The target is a GNAT family acetyltransferase from Hyphomicrobiales: MSADITIRKAEADHAREVEACARAAYEKFVPLIGREPAPMVADFARQIARGIVEIAVDPAGRVAGFMVRYPRGAHLHIENLAIHPAFQGQGLGTRLLRRAEDTARELGLTTLELYTNAKMSEALAFYPARGFVEIDRRWEAGFDRVYFRKDLPDRTS

The starting design is a minibinder of 89 residues: MSNEALVRKYEEAFREFYEENREKVRDPKSLLDLVLEFIRELLEEKDDEAFRWALMIAASRFLRRYAKENGVSREELQRLRRSVYEYLL

In silico complex, binder last:
């Protein structure tokens, strides 16, 4: 059960472990895509220094997952969501998404948006199951991208 | 200091700066100019990207309150927020 996992802002000393988590989570897609996907090899130290990374950590301090998100136009953009394989199946992705919804509300944003590679079949199932709808598909930067959006209802207490 | 405490501190700072400079604000554009002026002053004293994130939330809260109290439309509020976020991020 993930009840002992906490979600908090990443700090500079988490950069290597976030990188390791991203590598572990995305490595299986390298043969499918033909190269390392961008979210696998991002400059995580810089992203952490910008304050745009949240991590899911266990009581031992291990990074179980993370999300990179920030405002872009009228929405909160989710640039990266990864769960370390050893921690998958515990609902952590859903918990990080709920945190992203809270963040969007804090910033007065009414939508979440993201895109993912069309070959990442788990993501293509994950986001619709959580209320995202596909809004576009584009060939961009050498990738076949699927765009998702979720409108956030007005806050109820 | 907790993140919420930091955000509330700077939300109040935006309000105080606005009150001290109220005569300069005639419309949403002049409000934005004032908010960005204050942000520039704050960043001269301390500038790291985590602080910029806290300022985004604090400015957003101040702008929402201003919009409510002064009849600024939701569309204009979102334009103001976007401008602040584009400056800080």
């Amino acid at each position: 059960m993930s009840a002992d996992i906490t979600i908090r802002k990443a700090e500079a000393d988490h950069a290597r472990e976030v990188e390791a988590c991203a590598r572990a989570a995305y490595e299986k897609f390298v043969p499918l895509i033909g190269r390392e996907p961008a979210p696998m090899v991002a400059d995580f130290a810089r992203q952490i220094a910008r304050g745009i990374v949240e991590i899911a950590v266990d009581p031992a301090g291990r990074v179980a997952g993370f999300m990179v998100r920030y405002p872009r136009g009228a929405h909160l953009h989710i640039e990266n969501l990864a769960i370390h394989p050893a921690f998958q199946g515990q609902g952590l992705g859903t918990r990080l998404l709920r945190r992203a919804e809270d963040t969007a509300r804090e910033l007065g944003l009414t939508t979440l948006e993201l895109y993912t590679n069309a070959k990442m079949s788990e993501a293509l199932a994950f986001y619709p199951a959580r209320g995202f709808v596909e809004i576009d598909r584009r060939w961009e930067a050498g990738f076949d991208r699927v765009y998702f959006r979720k409108d956030l209802p007005d806050r109820t207490s | 200091m907790s993140n919420e405490a930091l955000v509330r501190k700077y939300e109040e700072a935006f309000r105080e700066f606005y009150e001290e400079n109220r005569e300069k604000v005639r419309d949403p554009k002049s409000l934005l100019d004032l908010v960005l002026e204050f942000i520039r002053e704050l960043l001269e004293e301390k500038d790291d990207e985590a602080f910029r994130w806290a300022l985004m939330i604090a400015a957003s809260r101040f702008l929402r309150r201003y919009a409510k109290e002064n009849g600024v439309s939701r569309e204009e509020l979102q334009r103001l927020r976007r401008s602040v976020y584009e400056y800080l991020l």

The site spans a target helix carrying Arg50, a strand and loop from Arg69 to Ala74, and a helix whose end, at Glu106 and Leu107, leads into Gly108 and Leu109. From the binder's third helix, Trp53 lies across this surface, Ile57 rests on target Glu106, and Ser60 hydrogen bonds to the Leu107 backbone. From its fourth helix, Gln78 and Arg81 bond to the backbone of target Gly108, and Tyr85 to that of Leu107.

All structures and binding effects described here are computed, not measured in a laboratory. Each variant is compared with its parent, the best design up to that point.

## Variant 1: Glu49Asp and Met56Ile

Together, Glu49Asp and Met56Ile, both in the third helix, are predicted to be very damaging. In the parent, Glu49 forms a salt bridge with target Arg50, while Met56 only grazes Pro71 and Leu107. The shorter aspartate may reach Arg50 less easily, and branched isoleucine may suit the helix less well, but the variant yields no reliable complex to inspect.

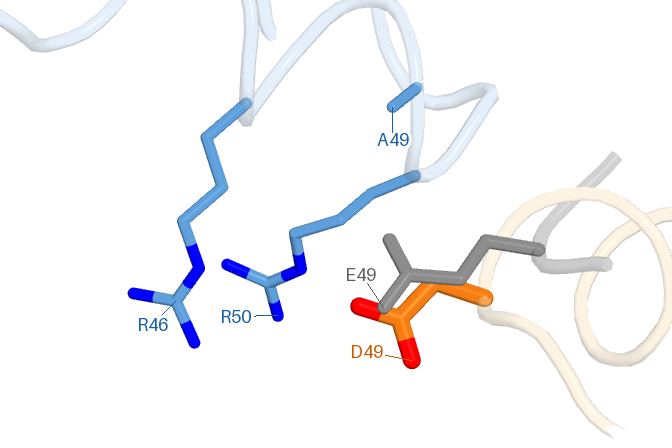
Glu49Asp beside target Arg46, Ala49 and Arg50, with the old side chain in gray, the new in orange and target residues in blue. Here and below, any dashes link polar atoms that lie close in one sampled model; only those that persist from model to model count as bonds in the text.

## Variant 2: Ala50Val and Leu89Ile

Computed binding goes down sharply with Ala50Val and Leu89Ile. Binder Ala50 lightly contacts target Ala49 and Arg50, and Leu89, the binder's last residue, rests on target Pro71. Both replacements branch close to the backbone, which could disturb the fit, though their new positions are uncertain.

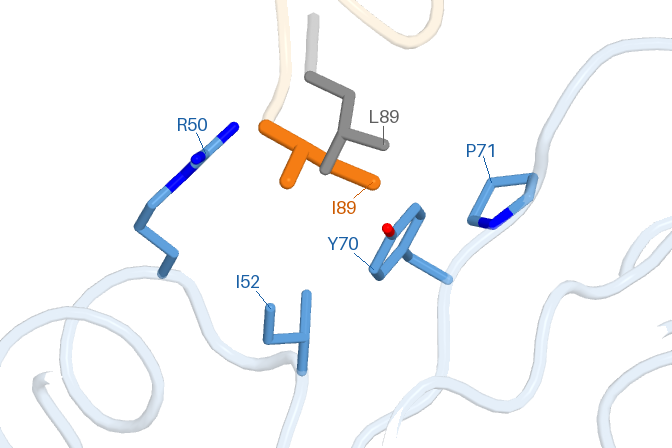
Leu89Ile with target Arg50, Ile52, Tyr70 and Pro71.

## Variant 3: Ile57Arg and Leu89Ile

Pairing Ile57Arg with Leu89Ile gives a much poorer predicted binder. Since Ile57 lies against target Glu106, arginine might seem to offer a salt bridge, yet no convincing bound arrangement emerges. Leu89Ile is shared with the previous variant, but neither result separates its effect from its partner's.

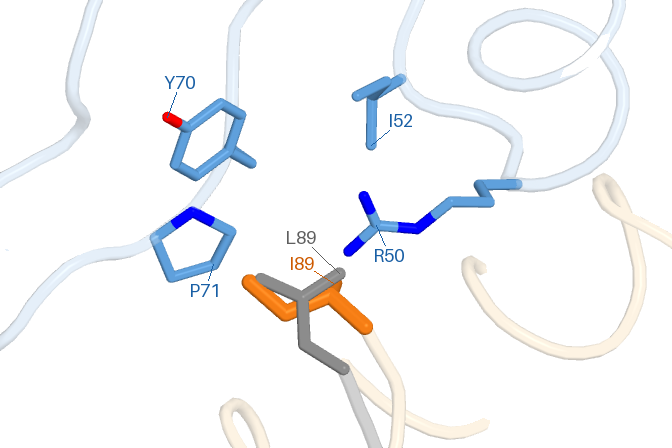
Leu89Ile near target Tyr70 and Pro71, with Arg50 and Ile52 also drawn.

## Variant 4: Arg81Gln and Arg82Met

The fourth-helix mutations Arg81Gln and Arg82Met are predicted to weaken binding. The parent's Arg81 leans on target Gly108 and hydrogen bonds to its backbone, while Arg82 covers Gly73. Glutamine can also donate a hydrogen bond but may be too short here; the variant's placement is too uncertain to tell.

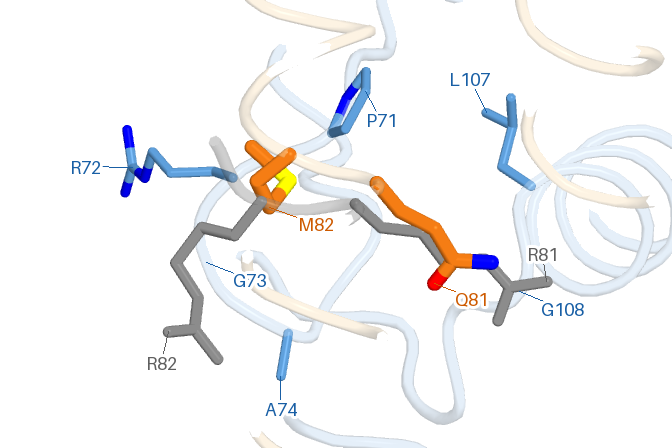
Arg81Gln and Arg82Met with target Pro71 to Ala74, Leu107 and Gly108.

## Variant 5: Met56Glu and Ser60Lys

With Met56Glu and Ser60Lys, computed binding falls steeply. Both mutations introduce charge near the nonpolar target Leu107, and lysine removes the small hydroxyl group that bonds to its backbone. No dependable complex is modelled, but the cost of shielding charges from water is a plausible cause.

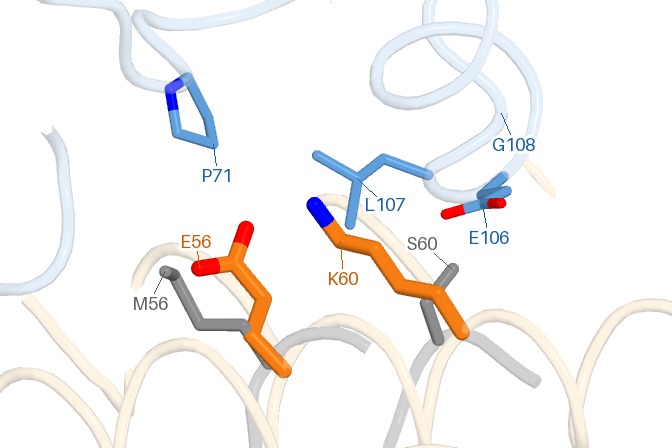
Met56Glu and Ser60Lys beside target Pro71, Glu106, Leu107 and Gly108.

## Variant 6: Glu49Phe and Leu89Gln

Glu49Phe with Leu89Gln is predicted to be tolerated, with binding about unchanged, so the parent stays. Phe49 trades the salt bridge for packing against target Arg50 and Ile52, while Gln89 leaves Pro71 and just brushes Gly73.

The binder also shifts. Its Asn3 now bonds to target Lys9 and meets Gly51, and its Ala50 settles on Arg50. In exchange, binder Trp53 loses Arg69, Ile57 loses Glu106, and Ser60 loses its bond to Leu107. Gains and losses appear to cancel.

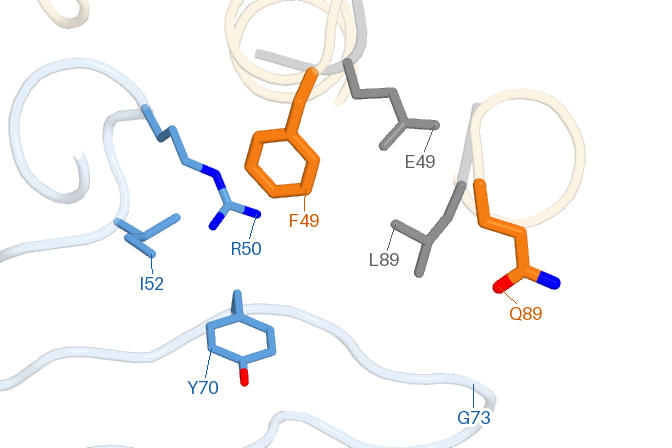
Glu49Phe and Leu89Gln with target Arg50, Ile52, Tyr70 and Gly73, the old binder superimposed on the new pose.

## Variant 7: Pro28Asn and Tyr85Phe

Pro28Asn with Tyr85Phe is predicted to be advantageous, and this variant becomes the parent. Tyr85 lies against target Pro71 and Leu107 and bonds to the Leu107 backbone. Phenylalanine gives up that bond, keeps the packing and adds Leu109, suggesting that this nonpolar patch suits a plain aromatic ring. Binder Glu49 also gains a salt bridge with target Lys9. Position 28, in the second helix, has no lasting target contact before or after, but may contribute indirectly.

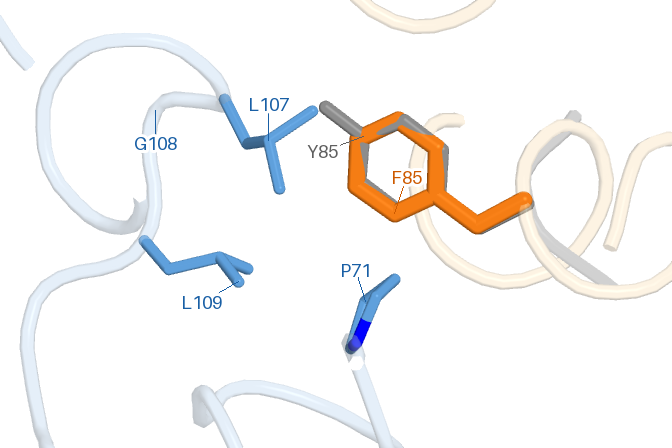
Tyr85Phe among target Pro71, Leu107, Gly108 and Leu109.

## Variant 8: Arg64Lys and Leu89His

Adding Arg64Lys and Leu89His makes a far poorer predicted binder. Arg64 only skims target Thr156, whereas Leu89 in this parent nestles against Tyr70 and Pro71 and makes a backbone hydrogen bond with Arg50. The more polar histidine may fit that patch badly, although there is no trustworthy complex to confirm it.

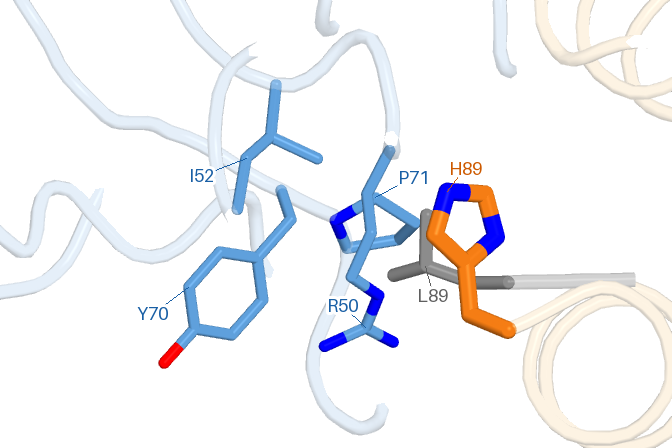
Leu89His with target Arg50, Ile52, Tyr70 and Pro71, the variant overlaid on the parent's pose.

## Variant 9: Arg81Glu and Arg82Tyr

Arg81Glu and Arg82Tyr are predicted to weaken binding greatly. Glutamate cannot donate the hydrogen bond that Arg81 gives to target Gly108, and tyrosine puts a bulky ring where Arg82 meets Gly73. Either could explain why the variant finds no well-defined position on the target.

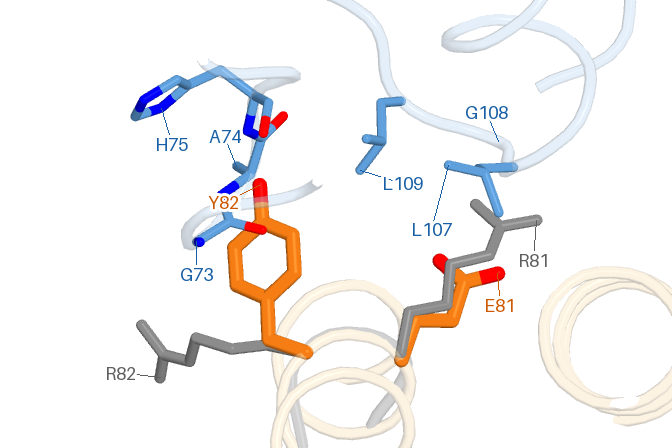
Arg81Glu and Arg82Tyr overlaid on the parent's pose, near target Gly73 to His75 and Leu107 to Leu109.

## Variant 10: Met1Val and Ser60Gln

Computed binding drops a long way with Met1Val and Ser60Gln. Binder residue 1 goes from grazing target Arg99 to resting on Glu106. Gln60 lies against target Leu107, but its hydrogen bond moves from that residue's backbone to Glu106's. Meanwhile, binder Gln78 loses its bond to Gly108 and Phe85 loses Leu109. The longer glutamine may push the fourth helix out of place.

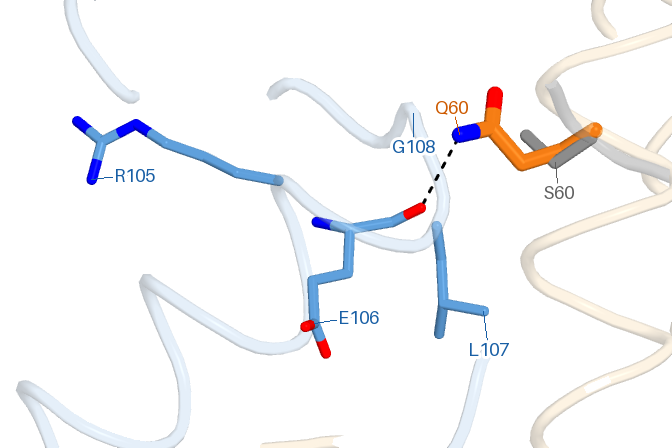
Ser60Gln beside target Arg105, Glu106, Leu107 and Gly108.

## Variant 11: Glu41Lys and Phe51Ile

Computed binding goes up with Glu41Lys and Phe51Ile, and both are carried forward. These positions, in the second and third helices respectively, make no persistent contact with the target in either design. The contacts do not explain the gain, which might arise within the binder's own fold.

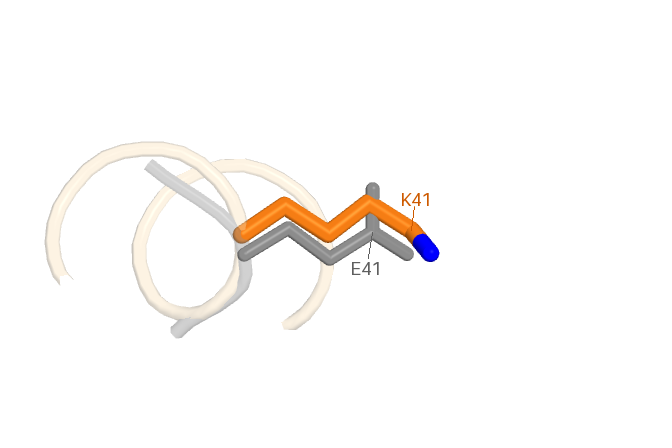
Glu41Lys, with no target residue near enough to draw.

## Variant 12: Asn3Glu and Arg82Val

Asn3Glu and Arg82Val are predicted to strengthen binding, giving a new parent. Valine keeps arginine's contact with target Gly73, so that contact seems to need neither length nor charge. In the first helix, Asn3 has no stable target contact, while Glu3 sits near the likewise negative target Glu106. That would ordinarily be unfavorable, and the source of the gain remains unclear.

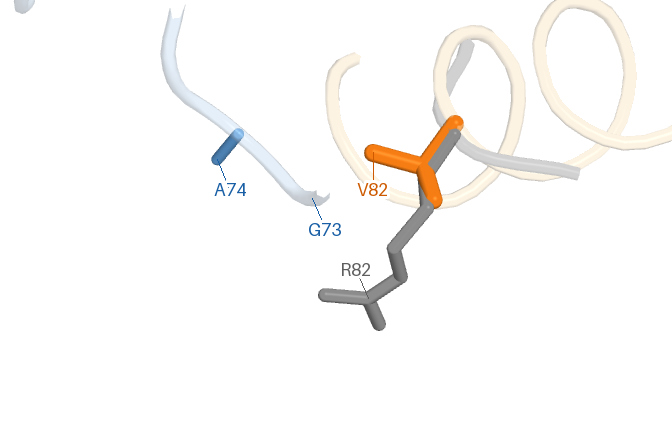
Arg82Val next to target Gly73 and Ala74.

## Variant 13: Met56Lys and Gln78Leu

The combination of Met56Lys and Gln78Leu is predicted to be highly damaging. Leucine's side chain cannot replace Gln78's hydrogen bond to target Gly108, and lysine brings charge toward Pro71 and Leu107. Both are reasonable suspects, but the bound structure is unresolved.

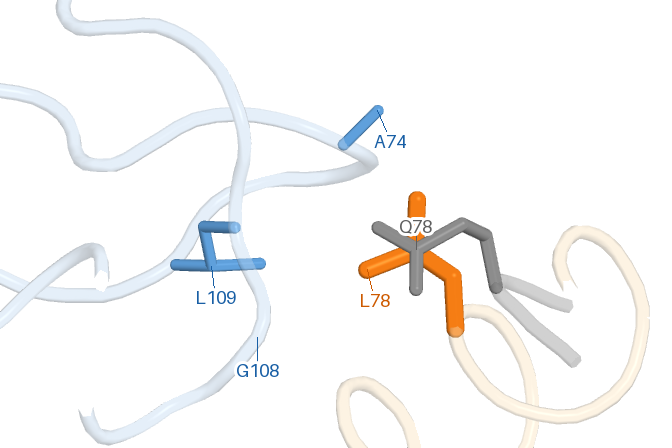
Gln78Leu with target Ala74, Gly108 and Leu109.

## Variant 14: Gln78Lys and Arg81Lys

The variant carrying Gln78Lys and Arg81Lys is a much poorer predicted binder. Lys78 touches target Ala74 instead of bonding to Gly108, and Lys81 keeps its bond to Gly108 but loses the packing there. Binder Trp53 gains contact with Leu107, evidently without compensating. This loop appears sensitive to side-chain shape, even where charge is preserved.

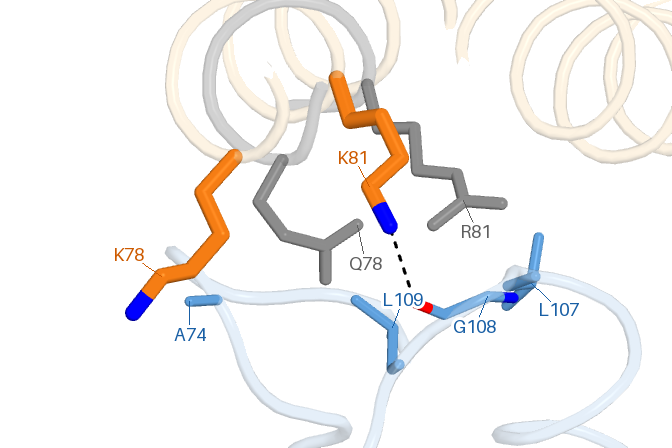
Gln78Lys and Arg81Lys around target Ala74, Leu107, Gly108 and Leu109.

## Variant 15: Met56Asp and Arg81Met

A large fall in computed binding follows Met56Asp and Arg81Met. Methionine at 81 has no side-chain donor for target Gly108, and aspartate at 56 places charge near nonpolar Pro71 and Leu107. With no reliable model of the complex, these explanations remain inferences.

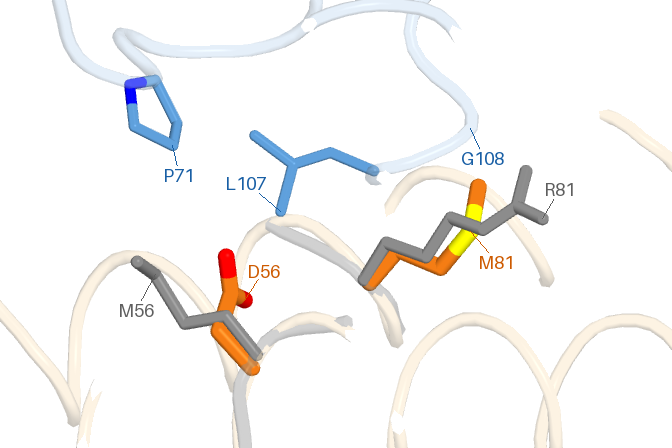
Met56Asp and Arg81Met superimposed on the parent's pose, with target Pro71, Leu107 and Gly108.

## Variant 16: Trp53Lys and Leu89Trp

Trp53Lys with Leu89Trp is predicted to weaken binding severely. In this parent, Trp53 lies against target Arg69 and Thr103, and Leu89 against Pro71. Lysine removes a broad ring and may repel Arg69, while tryptophan may be too large at 89. The variant cannot be placed with confidence.

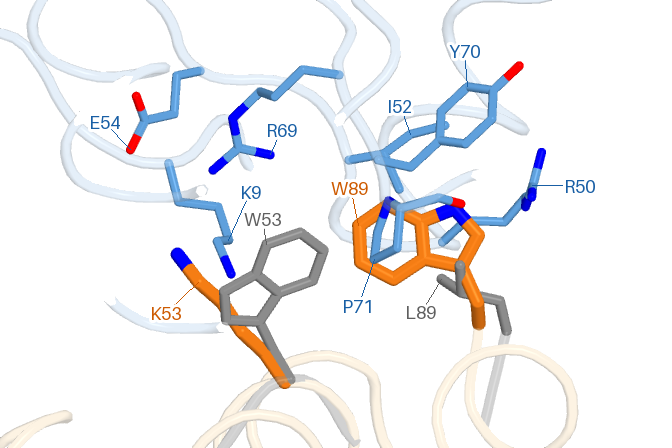
Trp53Lys and Leu89Trp overlaid on the parent's pose, with target residues including Arg50, Ile52, Arg69, Tyr70 and Pro71.

## Variant 17: Ile57Tyr and Ser60His

Ile57Tyr and Ser60His send computed binding far down. They put rings where Ile57 meets target Glu106 and where Ser60 touches and bonds to Leu107. Crowding against the target helix is plausible, although no clear bound arrangement is predicted.

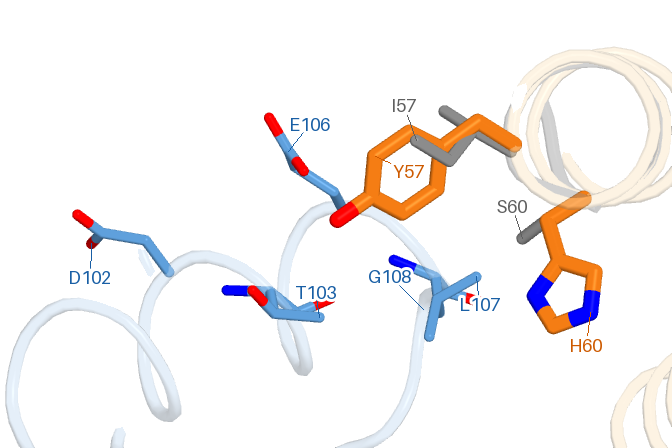
Ile57Tyr and Ser60His set on the parent's pose, beside target Asp102, Thr103 and Glu106 to Gly108.

## The final design and what the target favors

The best design overall is variant 12: MSEEALVRKYEEAFREFYEENREKVRDNKSLLDLVLEFIRKLLEEKDDEAIRWALMIAASRFLRRYAKENGVSREELQRLRVSVFEYLL

It carries Asn3Glu, Pro28Asn, Glu41Lys, Phe51Ile, Arg82Val and Tyr85Phe, and is a far better predicted binder than the starting design, with a confidently modelled interface. The mutations arrive in pairs, so none can take individual credit.

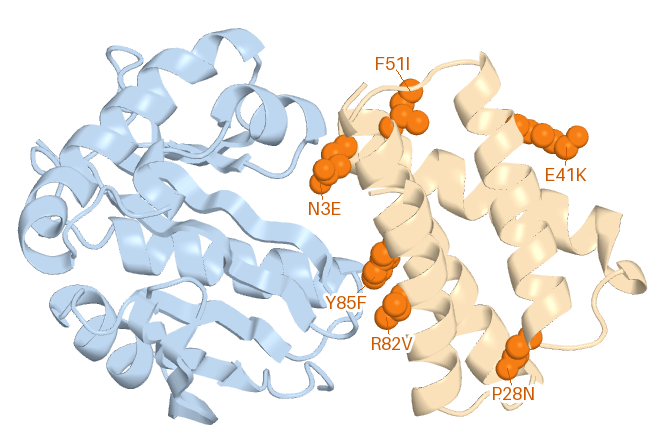
The final complex, with the target in pale blue, the binder in pale orange and side chains that differ from the start as orange spheres.

The predictions favor a binder that combines nonpolar packing with hydrogen bonds to the target's backbone. For packing, they favor aromatic Trp53 against target Arg69 and Thr103, aromatic Phe85 against Pro71, Leu107 and Leu109, and aliphatic Ile57 and Leu89 against Glu106 and Pro71 respectively. For hydrogen bonds, they favor a small serine at binder position 60 for target Leu107, with glutamine at 78 and arginine at 81 for Gly108. Compact valine suffices at 82. Binder Glu49 ends up against target Gly51, so its original salt bridge appears dispensable.

Within the limits of paired mutations, the predictions argue against larger residues at binder positions 57 and 60, charge at 53 or 56, and replacing Gln78 or Arg81. Leucine remains the safest choice at 89, where the only tolerated substitution, glutamine, comes with Glu49Phe and a shift of the binder on the target.